The target is the Cro/C1-type HTH DNA-binding domain-containing protein from Desulfotignum phosphitoxidans DSM 13687.

Target sequence: MKGKNLYQALSEEFENDIEYKIEYKILEITEQICSVMKERQITRAELSRKLGTSKTAVTKMLDGSTNFTLRRLIKIADALEKEFDIHLTRDPGEGLI

Starting binder sequence: SELEYFKKRFKEKFDERKKNLISKPSKKEIEYEEEITKVLKSDPKDLDELVEAILKIYEKYKDLISRYMRLIMLSVIFEVLKEIFN

Here is the predicted structure of the unmutated complex.
């Protein structure tokens, strides 16, 4: 099963590259924010008003390259009427089956 | 088949995540997407050949495209492979 070996190799690569882990988590968080905005039909203009910032600043925040501070994440969650939670989960590698 | 499942799911997820892009794609990003489309329409021997072809396109463009476009590729490949093998 060559495809399973590729899956395992990619999974190990992700677990061993701290910079990739950081970038991937930023992507995941950004996508969660965008998903909530889409679900609730909140535009970037509306989010900017809720945050007291410019639409340009929101656009840069959501371009997938922003390393969020905890302060910023909580303010975004509050503006979207969501709670922000963080959990330290499994030991590295336990997610592989 | 795993190959047909990968093609379908990869295209669905890749297209879905692209619509989260904030800015217009650059000229290089358009080329990148066109190369991926060509590979998805090709006739690879198996799943490994398809994924390797996609990764070659990624390696060719990774320093020429936005960070978001780059990360979407890797994450979608991993997610679809996880669906197949988990």
């Amino acid at each position: 099963m060559k495809g399973k070996n590729l899956y395992q190799a990619l999974s190990e690569e992700f677990e061993n590259d701290i910079e990739y882990k950081i970038e991937y988590k930023i992507l995941e968080i950004t996508e969660q924010i965008c998903s909530v905005m889409k679900e609730r039909q909140i535009t970037r203009a509306e989010l900017s008003r809720k945050l007291g910032t410019s639409k340009t600043a929101v656009t840069k925040m959501l371009d997938g390259s922003t390393n969020f501070t905890l302060r910023r994440l909580i303010k975004i969650a509050d503006a979207l009427e969501k709670e922000f939670d963080i959990h330290l989960t499994r030991d590295p590698g336990e997610g592989l089956i | 088949s795993e190959l047909e499942y990968f093609k379908k799911r990869f295209k669905e997820k890749f297209d879905e995540r692209k619509k989260n892009l904030i800015s217009k794609p650059s000229k290089k990003e358009i080329e990148y997407e066109e190369e991926i489309t060509k590979v998805l329409k090709s006739d690879p021997k198996d799943l490994d050949e398809l994924v390797e072809a996609i990764l070659k396109i990624y390696e060719k463009y990774k320093d020429l495209i936005s960070r978001y476009m780059r990360l979407i590729m890797l994450s979608v490949i991993f997610e679809v492979l996880k669906e197949i093998f988990n």

All structures and binding outcomes described here were computed predictions, not measurements.

The first candidate combined Asp48→Glu and Phe85→Tyr. Next to the reference, at this point the starting design, it was predicted to bind about equally well. Asp48, in the binder's third helix, had rested against target Lys2 and hydrogen-bonded to the backbone of Gly3, whereas the longer glutamate only grazed Leu6. In the fourth helix, Tyr85 kept phenylalanine's contact with target Tyr7 but exchanged Gly3 and Lys4 for Asn5 and Leu6. Both substitutions preserved the side chain's general character, which may explain the tolerance. Neither was kept.

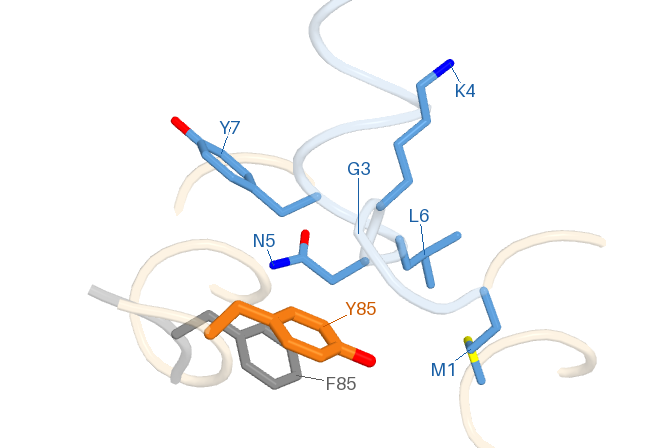
Phe85→Tyr beside target Gly3, Lys4, Asn5, Leu6 and Tyr7, with the old side chain gray, the new one orange and target residues blue. In every panel, a dashed line is a polar contact in that particular model; the text counts only contacts that most of the models share.

The Arg67→Ala mutant was expected to bind much as the reference did. Arg67, at the start of the fourth helix, had leaned on target Glu23. Alanine touched target Ser65 instead, and binder Ile72 picked up Leu27. The long, charged side chain seemed dispensable in this setting, but removing it brought no advantage, so the reference stood.

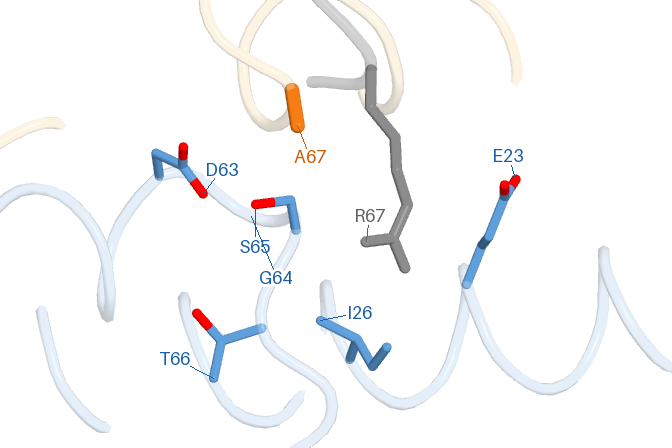
Arg67→Ala with target Glu23, Asp63, Gly64 and Ser65.

In the model, Phe78→Leu appeared to leave the binder better at binding the target. From the middle of the fourth helix, phenylalanine had contacted target Tyr7, Leu10, Ser11 and Phe14, while leucine sat against Leu10 and Tyr20. Elsewhere, binder Leu55 reached target Leu10, Leu74 met Phe14, and Arg17 hydrogen-bonded to Tyr24. A smaller side chain that was still hydrophobic probably let its neighbors settle onto the target. This candidate became the reference.

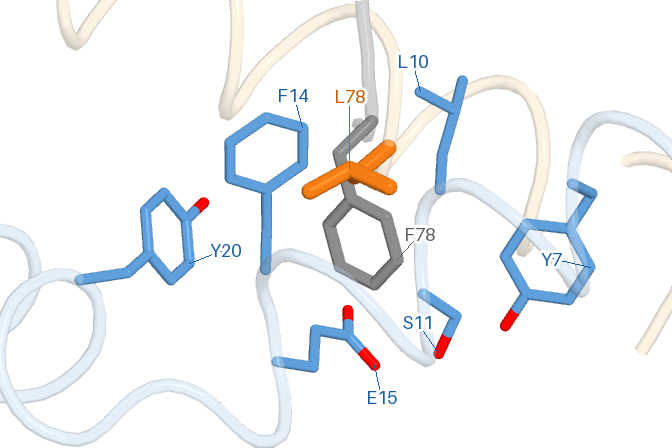
Phe78→Leu among target Tyr7, Leu10, Ser11, Phe14 and Tyr20.

Next to the new reference, the Leu21→Met variant had weaker predicted binding. Leu21, in the loop after the binder's first helix, had nestled against target Leu27, Thr30 and Glu31, but methionine found no lasting partner. Binder Tyr68 also lost target Thr30 and Asp63, though it gained a hydrogen bond to Glu31. Methionine is hydrophobic but unbranched and flexible, so leucine's shape may have mattered here. Leucine stayed.

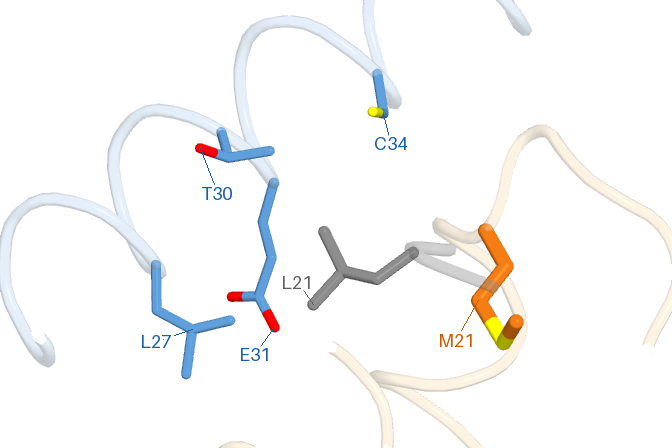
Leu21→Met near target Leu27, Thr30, Glu31 and Cys34.

The Phe85→Ile mutant was predicted to hold the target less avidly than the reference. Near the binder's C-terminus, isoleucine still touched target Lys4 and Tyr7 but no longer Gly3. Farther away, binder Leu21 left target Leu27 and Thr30, and a new salt bridge from binder Asp46 to Lys2 did not make up the difference. Given that tyrosine had been tolerated, a broad aromatic ring seemed to suit this spot better than a short, branched chain. The substitution was dropped.

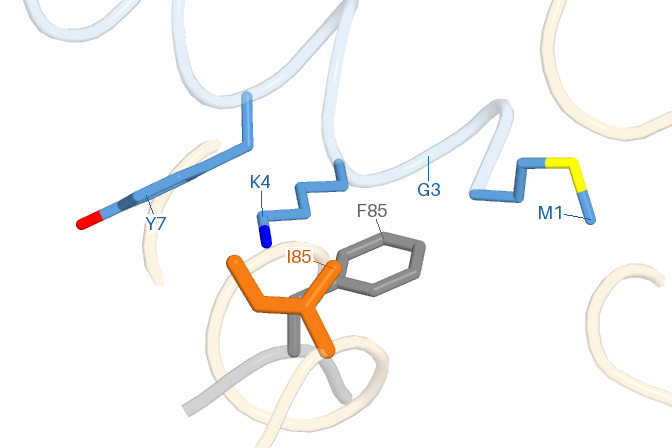
Phe85→Ile with target Gly3, Lys4 and Tyr7.

Together, Leu81→Arg and Lys82→Met appeared to leave the modelled binder far worse at binding. Both original residues had lain against target Tyr7 from the fourth helix, and the variant could not be placed reliably on the target, so its contacts were unknown. Putting a charge where leucine had covered an aromatic ring was one plausible cause, but the two substitutions were not tested separately. Both were discarded.

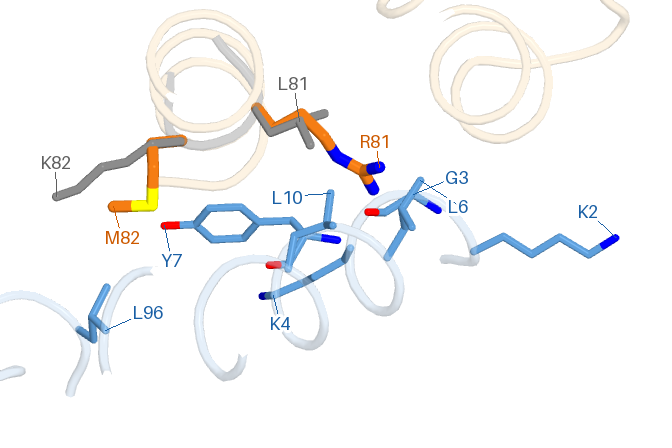
Leu81→Arg and Lys82→Met, with the variant laid onto the earlier design's pose, near target Lys4, Leu6, Tyr7 and Leu10.

Compared with the reference, a candidate carrying Lys19→Ser and Leu78→Phe was predicted to bind worse. Lys19, in the first helix, had made a backbone hydrogen bond with target Lys38, which serine scarcely reached. Phe78 recovered its old contacts and added target Ile97, yet binder Arg17 lost its bond to Tyr24, and Leu21 slipped off Leu27 and Thr30. This agreed with the earlier preference for leucine at position 78, although serine may have contributed too. The reference was unchanged.

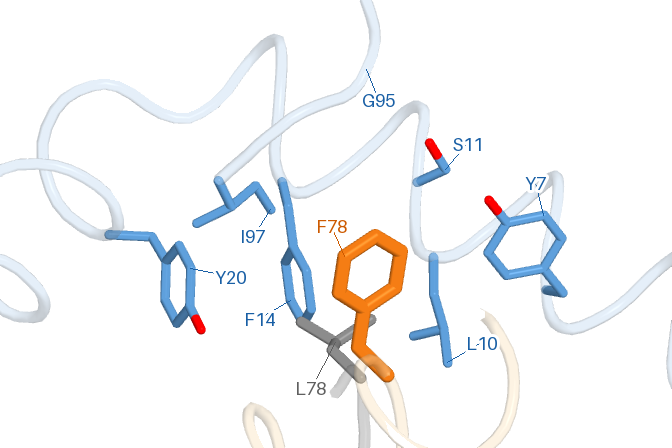
Leu78→Phe among target Tyr7, Leu10, Ser11, Phe14 and Ile97.

The Glu2→Ser mutant was expected to bind about as avidly as the reference. Neither side chain, at the beginning of the binder's first helix, made persistent contact with the target. A salt bridge appeared between binder Lys82 and target Glu15 without any clear benefit. Position 2 seemed to lie outside the working interface, and the substitution was not retained.

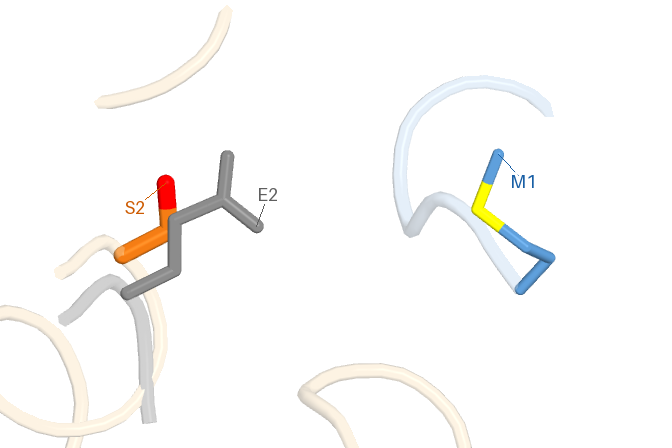
Glu2→Ser with target Met1.

In the model, Leu78→Gln left the binder far worse at binding the target. Leucine had been seated against target Leu10 and Tyr20, whereas the glutamine variant had no dependable bound arrangement. Glutamine is similar in size, but its amide is costly to bury without hydrogen-bond partners. Since both leucine and phenylalanine had supported a complex, this site probably required a nonpolar side chain. Leu78 remained.

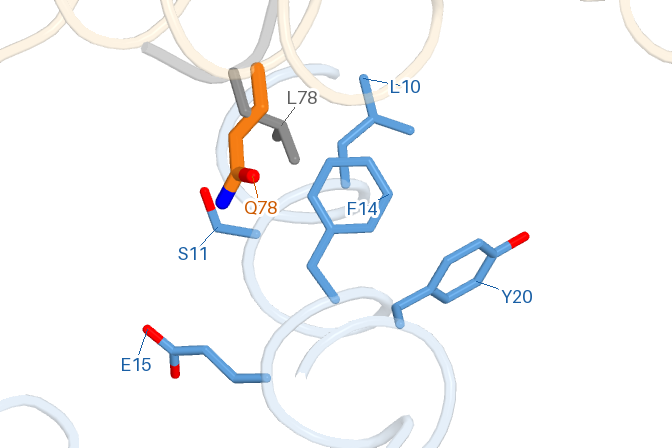
Leu78→Gln near target Leu10, Ser11, Phe14 and Tyr20.

Next to the reference, the Leu21→Ala variant was computed to bind less well. Alanine kept none of leucine's contacts with target Leu27, Thr30 and Glu31, and binder Tyr68 again lost Thr30. The neighboring binder Ile22 found target Arg44 and Leu62, evidently without compensating. With both a short and a flexible replacement faring worse, leucine's branched bulk seemed to help seat this loop, and it was kept.

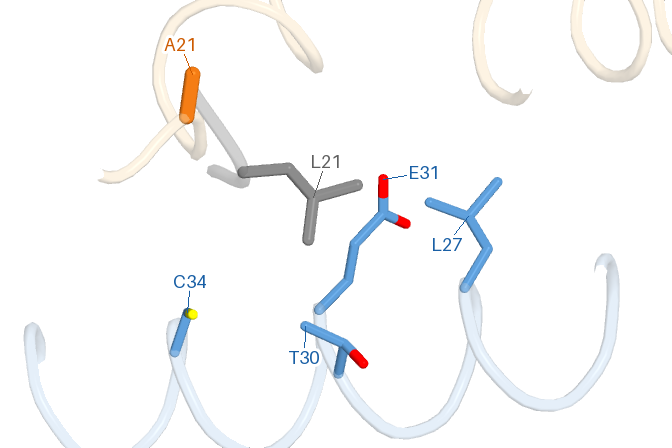
Leu21→Ala beside target Leu27, Thr30, Glu31 and Cys34.

The double mutant with Tyr68→Val and Leu71→Ala was predicted to bind more avidly than the reference. Early in the fourth helix, Tyr68 had spread across target Leu27, Thr30, Leu62, Asp63 and Gly64, hydrogen-bonding to Thr30 and the Gly64 backbone. Valine instead sat against Asp63 and formed a backbone-to-backbone hydrogen bond with it. Position 71 moved from target Tyr20 and Glu23 to Leu27. Binder Ser66 gained target Asp63 and Arg67 gained Ile26, while Arg17 and Glu79 lost their bonds to Tyr24. Less bulk may have let the helix approach more closely, though neither substitution could be credited alone. Both entered the reference.

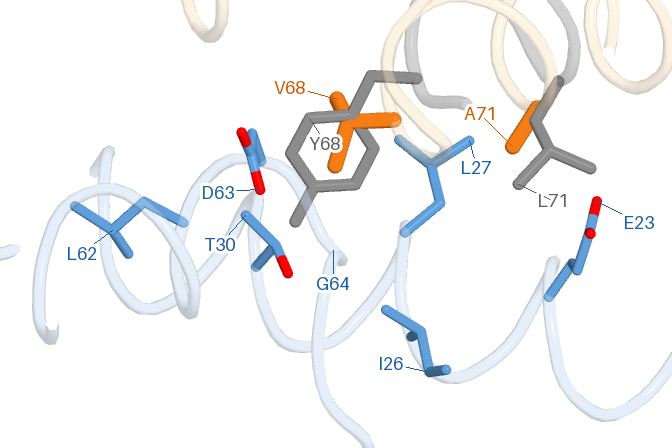
Tyr68→Val and Leu71→Ala with target Glu23, Leu27, Thr30, Asp63 and Gly64.

In the model, Arg67→Glu combined with Leu78→Ala appeared to make binding far worse. Arg67 had been touching target Glu23, Ile26 and Gly64 and hydrogen-bonding to Asp63, Gly64 and Asn67, while Leu78 covered Leu10 and Tyr20. No trustworthy complex emerged for the variant. Glutamate could have been repelled by the acidic target residues nearby, and alanine could have left a hydrophobic gap, so the cause remained ambiguous. Neither was carried forward.

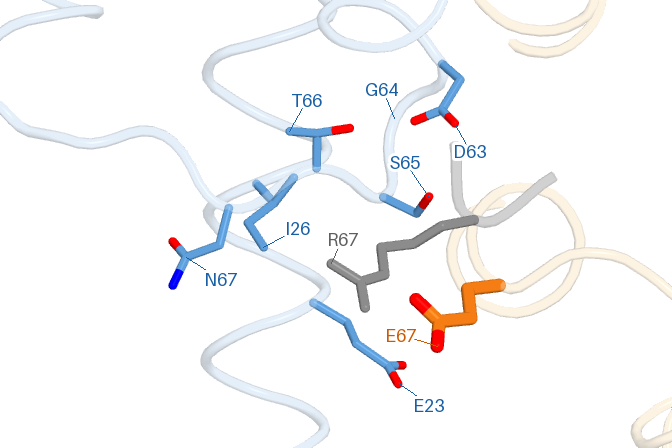
Arg67→Glu near target Glu23, Ile26, Asp63, Gly64 and Asn67.

Set against the reference, the Leu74→Arg variant was predicted to bind better. Leu74, in the fourth helix, had rested on target Phe14 and Tyr20. Arginine preserved those contacts and added salt bridges to target Asp17 and Glu23, while binder Ile22 gained Arg44. Arginine has a hydrocarbon stem and a positive tip, a combination that seemed well matched to aromatic rings bordered by acids. This candidate became the reference.

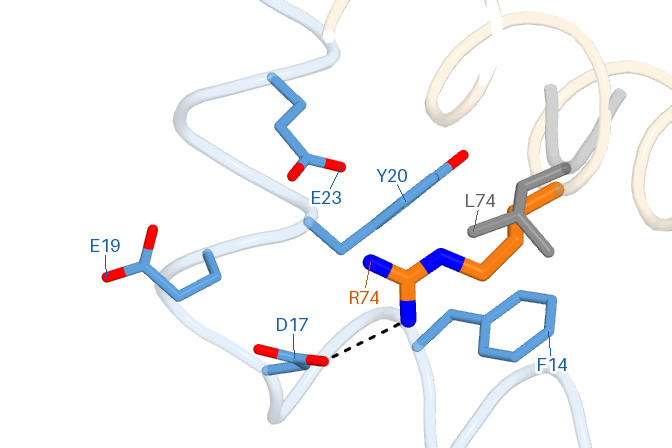
Leu74→Arg with target Phe14, Asp17, Tyr20 and Glu23.

The Asn86→Asp mutant was expected to bind just about as the reference did. The binder's C-terminal residue only brushed target Tyr7 in either form. The added negative charge presumably stayed in solvent, where it made little difference, and asparagine was retained.

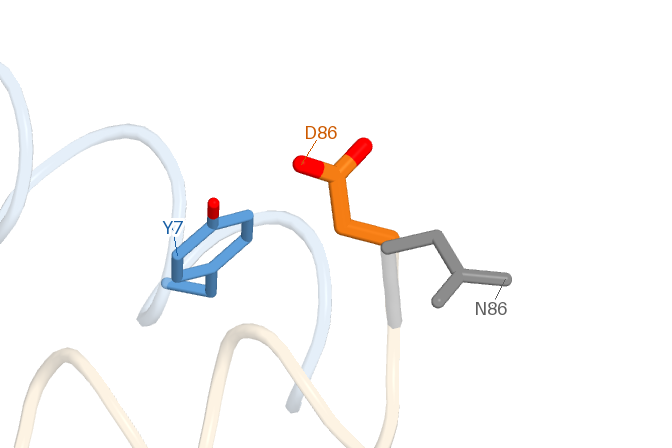
Asn86→Asp beside target Tyr7.

In the model, Asp48→Ala with Arg74→Tyr left the binder far worse at binding. Asp48 had contacted target Lys2 and Leu6 and hydrogen-bonded to the Gly3 backbone, but alanine merely skimmed Leu6. Tyr74 still lay on target Phe14 and Tyr20 and made hydrogen bonds to Glu23 and the Tyr20 backbone, yet it could not form arginine's salt bridges. Binder Lys19 and Asn20 also lost their backbone bonds to target Lys38. Removing polar anchors at separate sites may have compounded the damage, but their shares were unknown. Both substitutions were rejected.

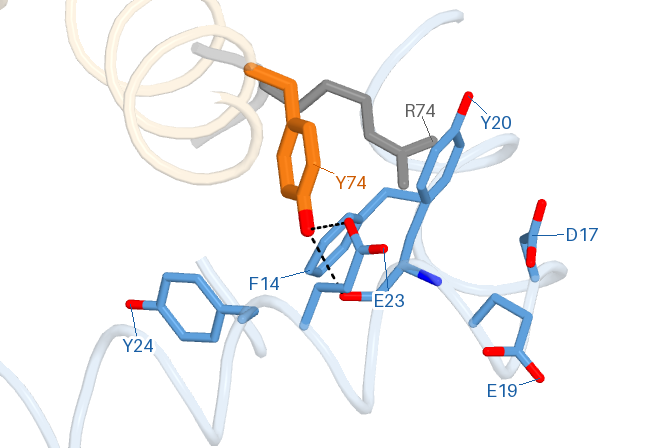
Arg74→Tyr among target Phe14, Asp17, Tyr20 and Glu23.

Next to the reference, the variant with Lys19→Gly and Arg67→Ala showed stronger predicted binding. Gly19 kept the backbone hydrogen bond to target Lys38. Ala67 gave up arginine's salt bridge to target Glu19 and hydrogen bond to Asn67, but retained the Asp63 backbone bond and the contact with Gly64. Binder Arg17 gained target Leu27, and Asn20 hydrogen-bonded to Glu31. Removing a positive charge near target Lys38 may have helped, as might glycine's flexibility. However, Arg67→Ala had been neutral only in an earlier background, so glycine could not take sole credit. The pair was carried forward.

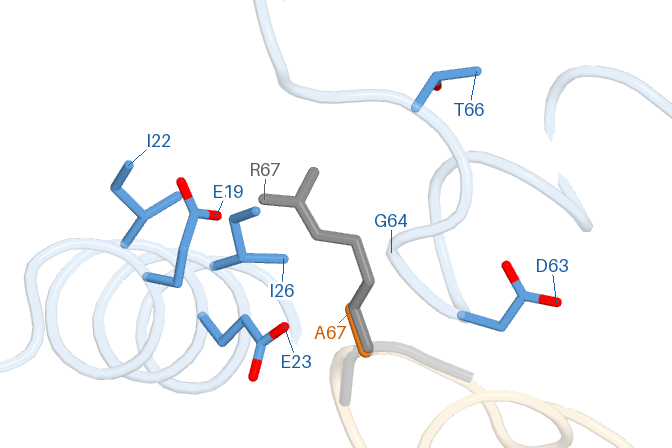
Arg67→Ala with target Glu19, Glu23, Asp63 and Gly64.

The Ala71→Phe mutant was predicted to bind far less avidly than the reference. Phenylalanine kept alanine's contacts with target Glu23 and Leu27 and added Ile26, but binder Arg17 lost Leu27 and Asn20 lost its bond to Glu31. The large ring probably wedged a closely fitting helix out of position, consistent with the earlier gain when positions 68 and 71 shrank together. Alanine stayed.

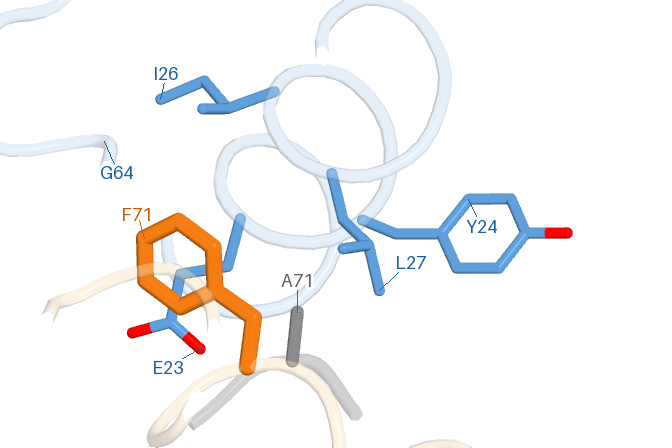
Ala71→Phe against target Glu23, Ile26 and Leu27.

The best design overall carried Lys19→Gly, Arg67→Ala, Tyr68→Val, Leu71→Ala, Leu74→Arg and Phe78→Leu. It was predicted to bind far better than the starting design, with a confidently modelled interface.

Final binder sequence: SELEYFKKRFKEKFDERKGNLISKPSKKEIEYEEEITKVLKSDPKDLDELVEAILKIYEKYKDLISAVMRAIMRSVILEVLKEIFN

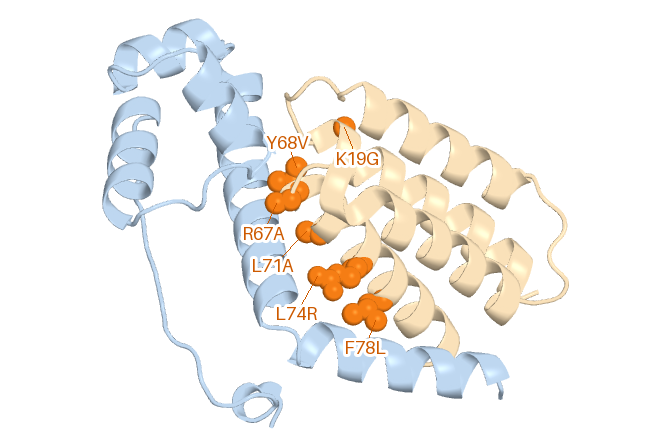
The whole final complex, with the target pale blue, the binder pale orange and side chains that differ from the start shown as orange spheres.

For this target, the predictions favored a binder whose fourth helix carried most of the interface. Position 78 did best with a medium-sized hydrophobic side chain, leucine, against target Leu10 and Phe14. Position 74 favored arginine, which covered target Phe14 and Tyr20 while pairing with Asp17 and Glu23. Around target Tyr7, the preferred arrangement was Leu81, Lys82 and an aromatic ring at 85. Small residues at 67, 68 and 71 suited the surface around target Leu27 and Asp63, although the gains there came from paired substitutions.

On the flanks, the favored design kept Asp48 beside target Lys2 and Gly3, and used the backbone of binder residues 19 to 21 to hold target Lys38. Leucine outperformed methionine and alanine at 21, though its side-chain contacts had faded by the final model. The predictions argued against glutamine or, less severely, phenylalanine at 78, a bulky ring at 71, and isoleucine at 85. Arginine at 81 with methionine at 82, glutamate at 67 with alanine at 78, and alanine at 48 with tyrosine at 74 were disfavored as pairs.